# Nanobody variants against an Hpt domain-containing protein

The target was an Hpt domain-containing protein from a Flavobacteriales bacterium.

Target sequence: MNTPSIDLSYLERLYKGDRARVHAWVNIYLEELPILLERMDTCIQQDDAAGLVQVLHDLRPQAHYLGAREMHDILERMGSEARSRGASACTSRALELRAVCQAVERSLRTSFRPA

Starting nanobody, numbered sequentially along the chain: QVQLVESGGGSVQAGGSLRLSCAASGYSLTILSAGWFRQAPGKEREGVAALNSSGTPIYYADSVKGRFTVSLDNAKNTVYLQMNSLKPEDTALYYCAARVRQRDPSGTIYREVYWGQGTQVTVSA

All structures and binding changes here were predicted by a computational model, and none was measured.

1. Tyr59His/Val113Ile ranked far worse than the starting design, which remained the incumbent. In the binder's CDR2, Tyr59 had rested against target Ala89, Thr91 and Ser92. In CDR3, Val113 had lain against target Arg98 and Ala99, with a backbone hydrogen bond to Gln102. The model could not place the variant reliably, so its contacts were unknown, and neither swap could be blamed alone.

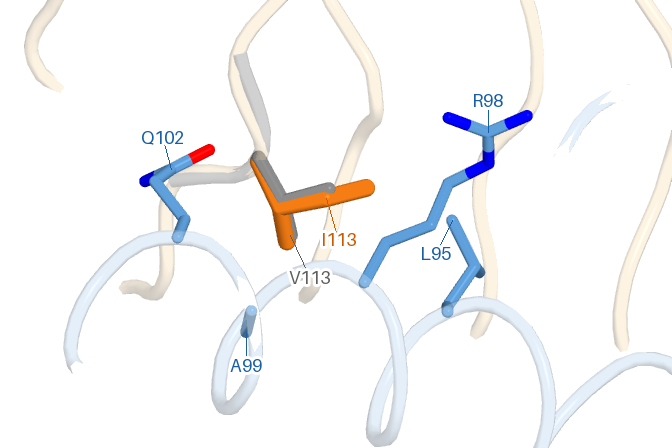
Val113Ile beside target Leu95, Arg98, Ala99 and Gln102, with the old side chain gray, the new one orange and the target's residues blue. Dashes in these pictures mark polar contacts in a single prediction; the description keeps to bonds found in a majority of the models.

2. Arg99Lys was predicted to destabilize the complex greatly. Arg99 in CDR3 had formed salt bridges with target Glu38 and Asp41 while lying against the like-charged Arg98. Lysine kept the positive charge, yet no dependable binding geometry emerged, suggesting that charge alone could not replace arginine's reach and broad hydrogen-bonding group.

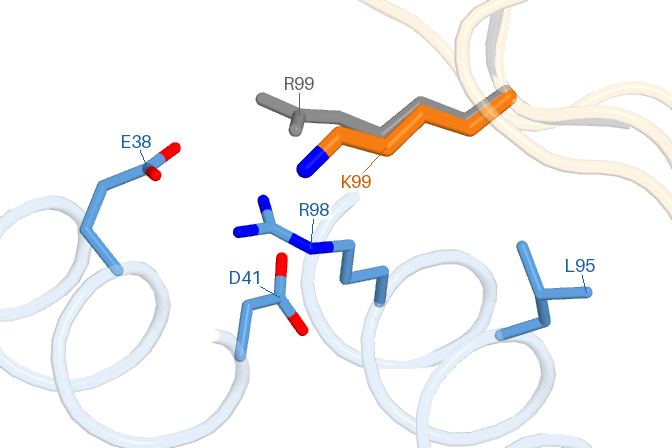
Arg99Lys with target Glu38, Asp41, Leu95 and Arg98.

3. Ile58Leu came out far ahead in the prediction and became the incumbent. This CDR2 residue leaned on target Thr91 both before and after the swap, so the contacts did not explain the gain. Moving the side chain's branch away from the backbone may have let the segment settle more comfortably.

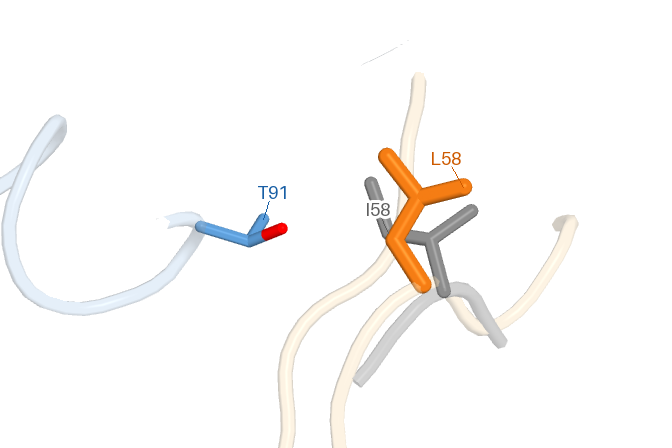
Ile58Leu next to target Thr91.

4. Gly35Asp made the nanobody much less likely to bind, by the model. Gly35 in CDR1 had only grazed target Leu95, and the variant had no trustworthy placement. Aspartate may have crowded a spot where glycine needed no room, while also bringing a charge near a hydrophobic side chain.

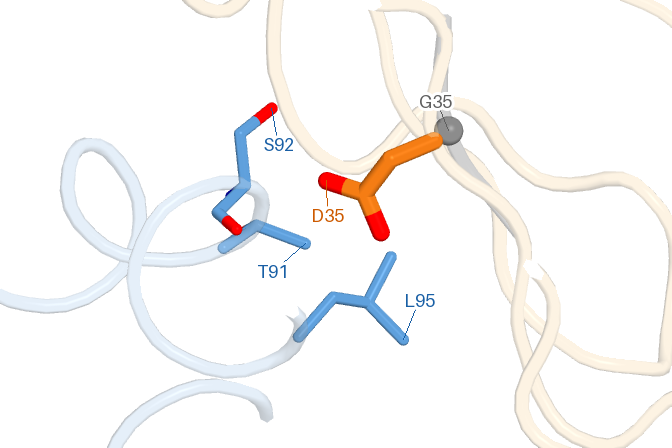
Gly35Asp with target Thr91, Ser92 and Leu95.

5. Val113Leu was far inferior by the score. Valine had fitted against target Arg98 and Ala99, its backbone bonded to Gln102, whereas the leucine variant could not be positioned with confidence. Since this lone swap kept the hydrophobic character, the likely problem was size or shape where CDR3 met the target helix.

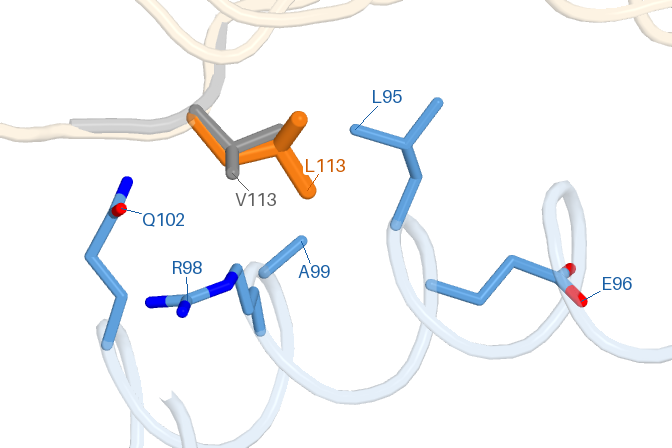
Val113Leu among target Leu95, Glu96, Arg98, Ala99 and Gln102.

6. Ser33Met/Gly35Phe fell far behind the incumbent in the prediction. Both original CDR1 residues had made only glancing contact with target Leu95. Larger hydrophobic groups could in principle have covered that leucine, but the model found no convincing complex. Crowding at binder position 35 was plausible, though the two effects were not separated.

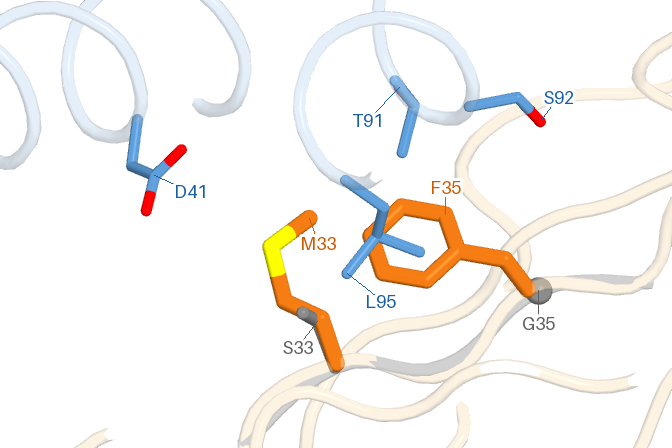
Ser33Met/Gly35Phe with target Asp41, Thr91, Ser92 and Leu95.

7. With Ala34Leu/Gly35Ile, the design ranked far worse. These adjacent CDR1 positions had just brushed target Leu95, and enlarging both left the binding arrangement uncertain. The result again fitted a shortage of space at binder position 35, although Leu34 could also have contributed.

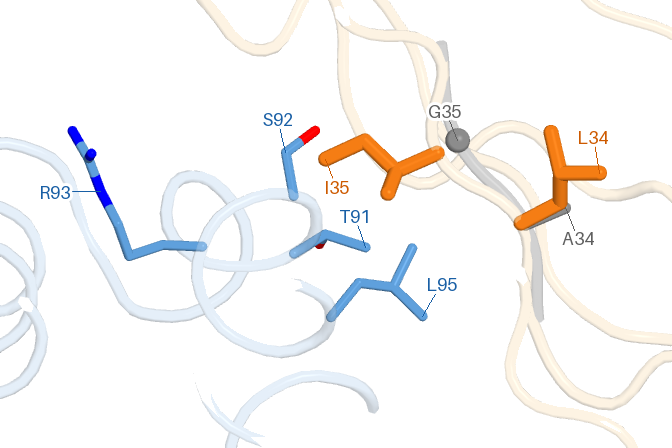
Ala34Leu/Gly35Ile near target Thr91, Ser92, Arg93 and Leu95.

8. Gly35Pro/Val113Tyr was predicted to destabilize the complex severely. Glycine's faint contact with target Leu95 and valine's fit against Arg98 and Ala99 gave way to an unresolved interface. Proline restricts the backbone and tyrosine is much bulkier than valine, so either could have been responsible.

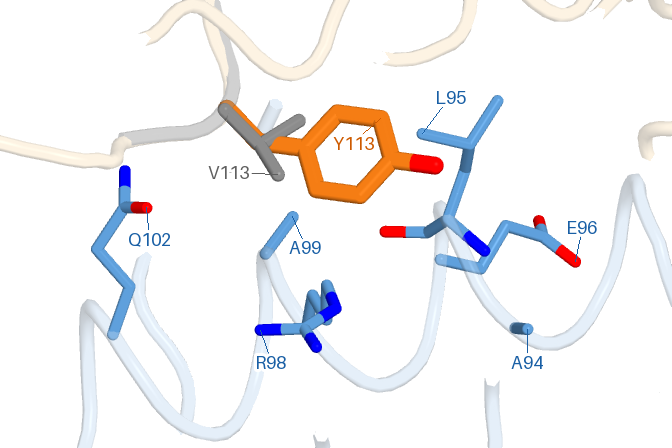
Val113Tyr with target Leu95, Arg98, Ala99 and Gln102.

9. Pro57Ser/Tyr59Asp was superior by the score, and both CDR2 swaps joined Leu58 in the incumbent. Pro57 had made no lasting target contact, whereas Ser57 hydrogen-bonded to Thr91. Tyr59 had rested on target Ala89 and Ser92; Asp59 lay against Ala89 and Thr91 and formed a salt bridge with Arg85. Binder Tyr60 gained a backbone hydrogen bond to that arginine, and binder Ala50 and Ala97 settled against target Ser92 and Leu95, respectively. Leu58 lost its contact with target Thr91. Supplying polar partners for a hydroxyl and a positive charge probably helped, but neither swap could be credited separately.

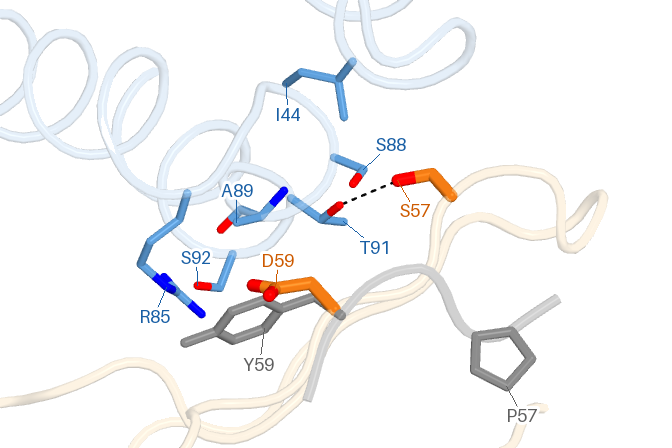
Pro57Ser/Tyr59Asp with target Arg85, Ser88, Ala89, Thr91 and Ser92.

10. Ala34Arg/Val113Trp was far less likely to bind than the new incumbent, by the model. Binder Ala34 had skimmed target Leu95, while Val113 had nestled against Leu95, Arg98 and Ala99 with its backbone bonded to Gln102. The variant yielded no reliable structure of the complex. Tryptophan was probably too large for the valine's place, although the added arginine might also have interfered.

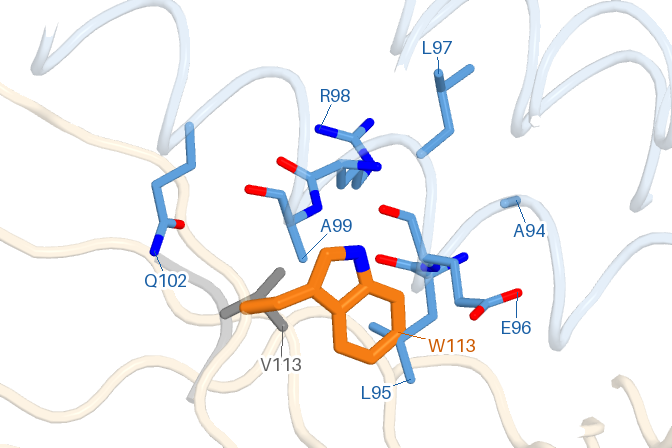
Val113Trp beside target Leu95, Arg98, Ala99 and Gln102.

11. Leu51Asn came out behind in the prediction. Both leucine and asparagine at this CDR2 position scarcely reached target Thr91. However, target Arg85 lost its salt bridge with binder Asp59 and its hydrogen bond with the Tyr60 backbone. The hydrophobic leucine may therefore have supported the loop that presented those partners.

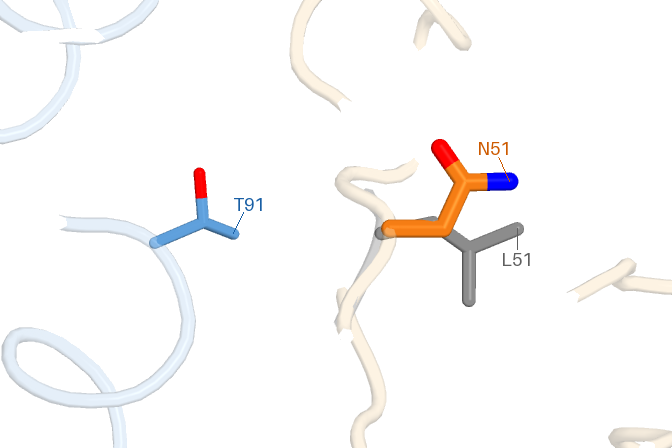
Leu51Asn near target Thr91.

12. Ala98Tyr/Arg99Ala ranked worse. In CDR3, position 98 stayed at the fringe of target Leu95, while Ala99 gave up arginine's salt bridge with target Glu38 and its close contact with Arg98. Binder Asp59 and Asp62 lost their bridges to target Arg85, binder Ala97 left Leu95, and binder Arg111 approached the like-charged target Arg98. New contacts from binder Ser57 to target Ser88 and from Asp59 to the Thr91 backbone apparently did not compensate. The contacts did not explain why this pair cost less than Arg99Lys had.

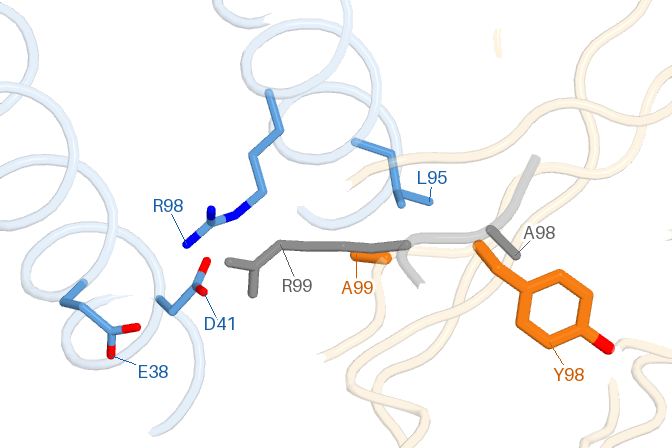
Ala98Tyr/Arg99Ala with target Glu38, Asp41, Leu95 and Arg98.

13. Ala98Val/Arg111Ile proved inferior by the score. The original CDR3 residues had lightly touched target Leu95 and Gln102, respectively, and neither replacement held a consistent contact. Binder Glu112 also lost its salt bridge with target Arg106, suggesting an indirect effect through the loop's shape.

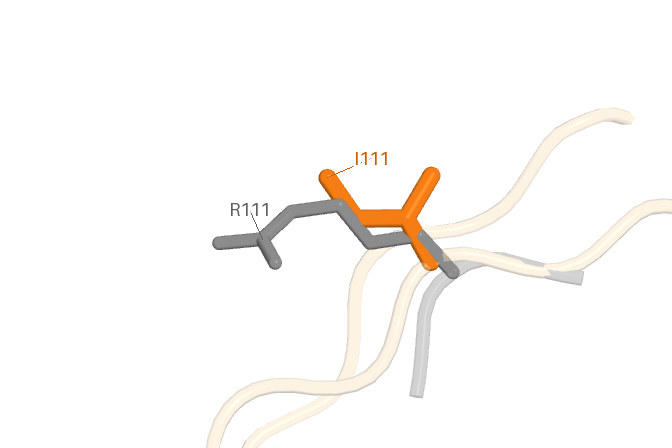
Arg111Ile, with no target residue near enough to be drawn.

14. For Ser33Phe/Glu112Gly, the model predicted a strongly destabilized complex. Binder Ser33 had hardly engaged target Leu95, but Glu112 had lain against target Gln102 and paired with Arg106. The variant's contacts could not be established. Glycine removed that acidic side chain and may have loosened CDR3, while phenylalanine's share in the result remained unknown.

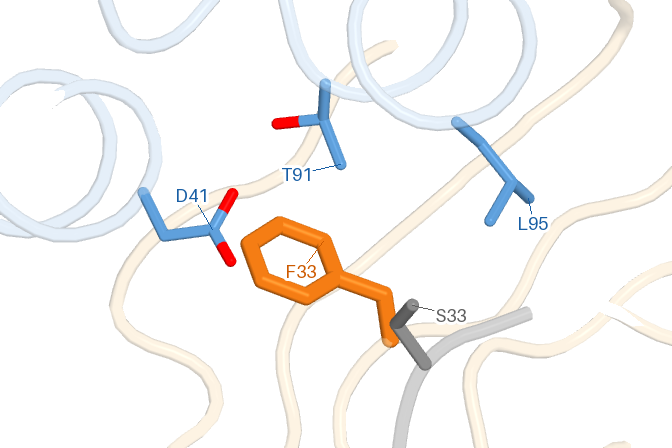
Ser33Phe with target Asp41, Thr91 and Leu95.

15. Ser33Lys ranked far worse than the incumbent. Where serine had merely grazed target Leu95, lysine formed a salt bridge with Asp41. Meanwhile, binder Asp59 lost its bridge to target Arg85 and gained a hydrogen bond to the Thr91 backbone. That exchange did not clearly account for so large a drop. Stripping water from lysine near the target's Leu95 and positive Arg98 may have cost more than the new bridge returned.

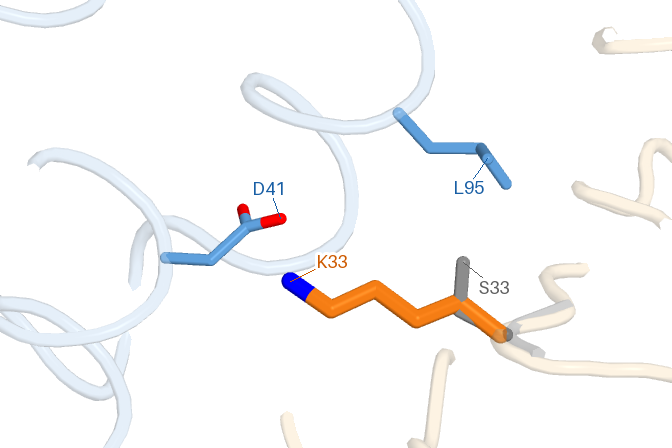
Ser33Lys beside target Asp41 and Leu95.

16. Ser33Tyr/Ser57Gly came out ahead in the prediction, and both swaps were kept. In place of serine's marginal contact, Tyr33 lay against target Asp41, Thr91, Ala94 and Leu95 and hydrogen-bonded to Asp41 and Arg98. Gly57 used its backbone to maintain the hydrogen bond that Ser57 had made with target Thr91. Binder Arg99 gained a salt bridge with target Asp41, and Asp59 traded packing against Thr91 for a bond to its backbone. Binder Asp62 lost its bridge to target Arg85, and Ala97 its contact with Leu95. Tyrosine's ring and neutral hydroxyl seemed suited to this partly hydrophobic, partly charged patch, though its contribution was not isolated from glycine's.

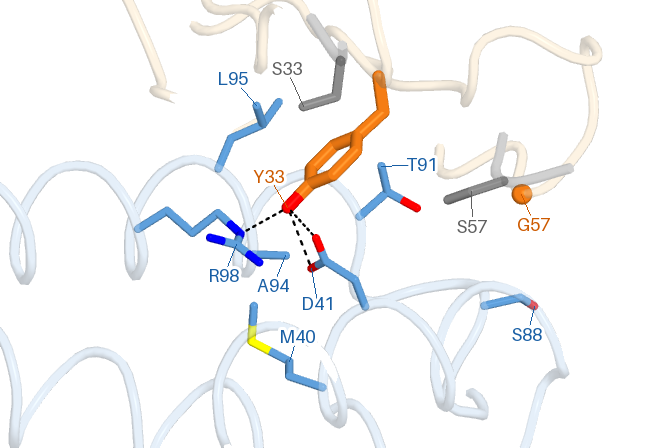
Ser33Tyr/Ser57Gly with target Asp41, Thr91, Ala94, Leu95 and Arg98.

The best design was variant 16, which ranked far better than the starting nanobody and differed from it by Ser33Tyr/Pro57Gly/Ile58Leu/Tyr59Asp. Its interface was predicted with confidence.

Final sequence: QVQLVESGGGSVQAGGSLRLSCAASGYSLTILYAGWFRQAPGKEREGVAALNSSGTGLDYADSVKGRFTVSLDNAKNTVYLQMNSLKPEDTALYYCAARVRQRDPSGTIYREVYWGQGTQVTVSA

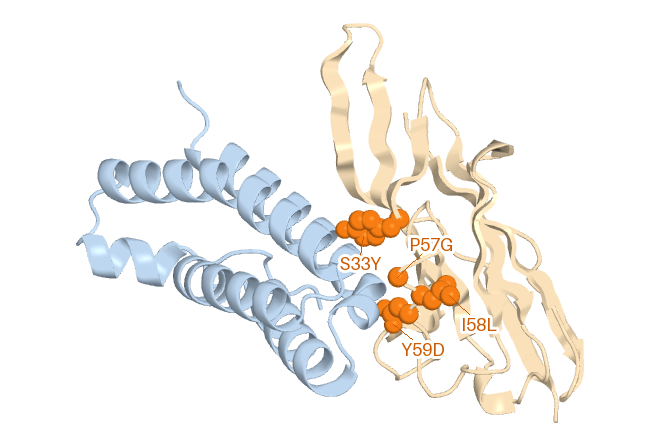
The whole final complex, with the target pale blue, the binder pale orange and the side chains that differ from the start as orange spheres.

For this target, the predictions favored a binder that covered the helical surface around Thr91, Ser92 and Leu95 and paired with the surrounding charges. The preferred combination placed a hydrogen-bonding aromatic at binder position 33, facing target Asp41 and Arg98, a small residue at 57 bonding to Thr91, and an acid at 59 facing Arg85. Each of these arrived in a paired swap. Leucine at binder position 58 gave the only gain traced to a single swap, for reasons the contacts left open.

Among the unchanged binder residues, the predictions favored arginine at 99 for target Glu38 and Asp41, a compact valine at 113 against Leu95 and Arg98, glycine at 35 and a hydrophobic leucine at 51. Binder Glu112 ended against target Gln102, without its earlier bridge to Arg106. The framework also carried contacts that no swap tested: Phe37 and Trp115 lay on the target helix, while Glu44 and Arg45 paired with target Arg77 and Glu96, respectively.

By the model, the changes to avoid were adding a side chain at binder position 35, enlarging Val113, and putting lysine at 33 or 99. Larger residues at 34 and 98 also fared poorly, though only in paired swaps. Once binder Asp59 had paired with target Arg85, every variant seen to lose that salt bridge ranked worse, even one that formed a new bridge elsewhere.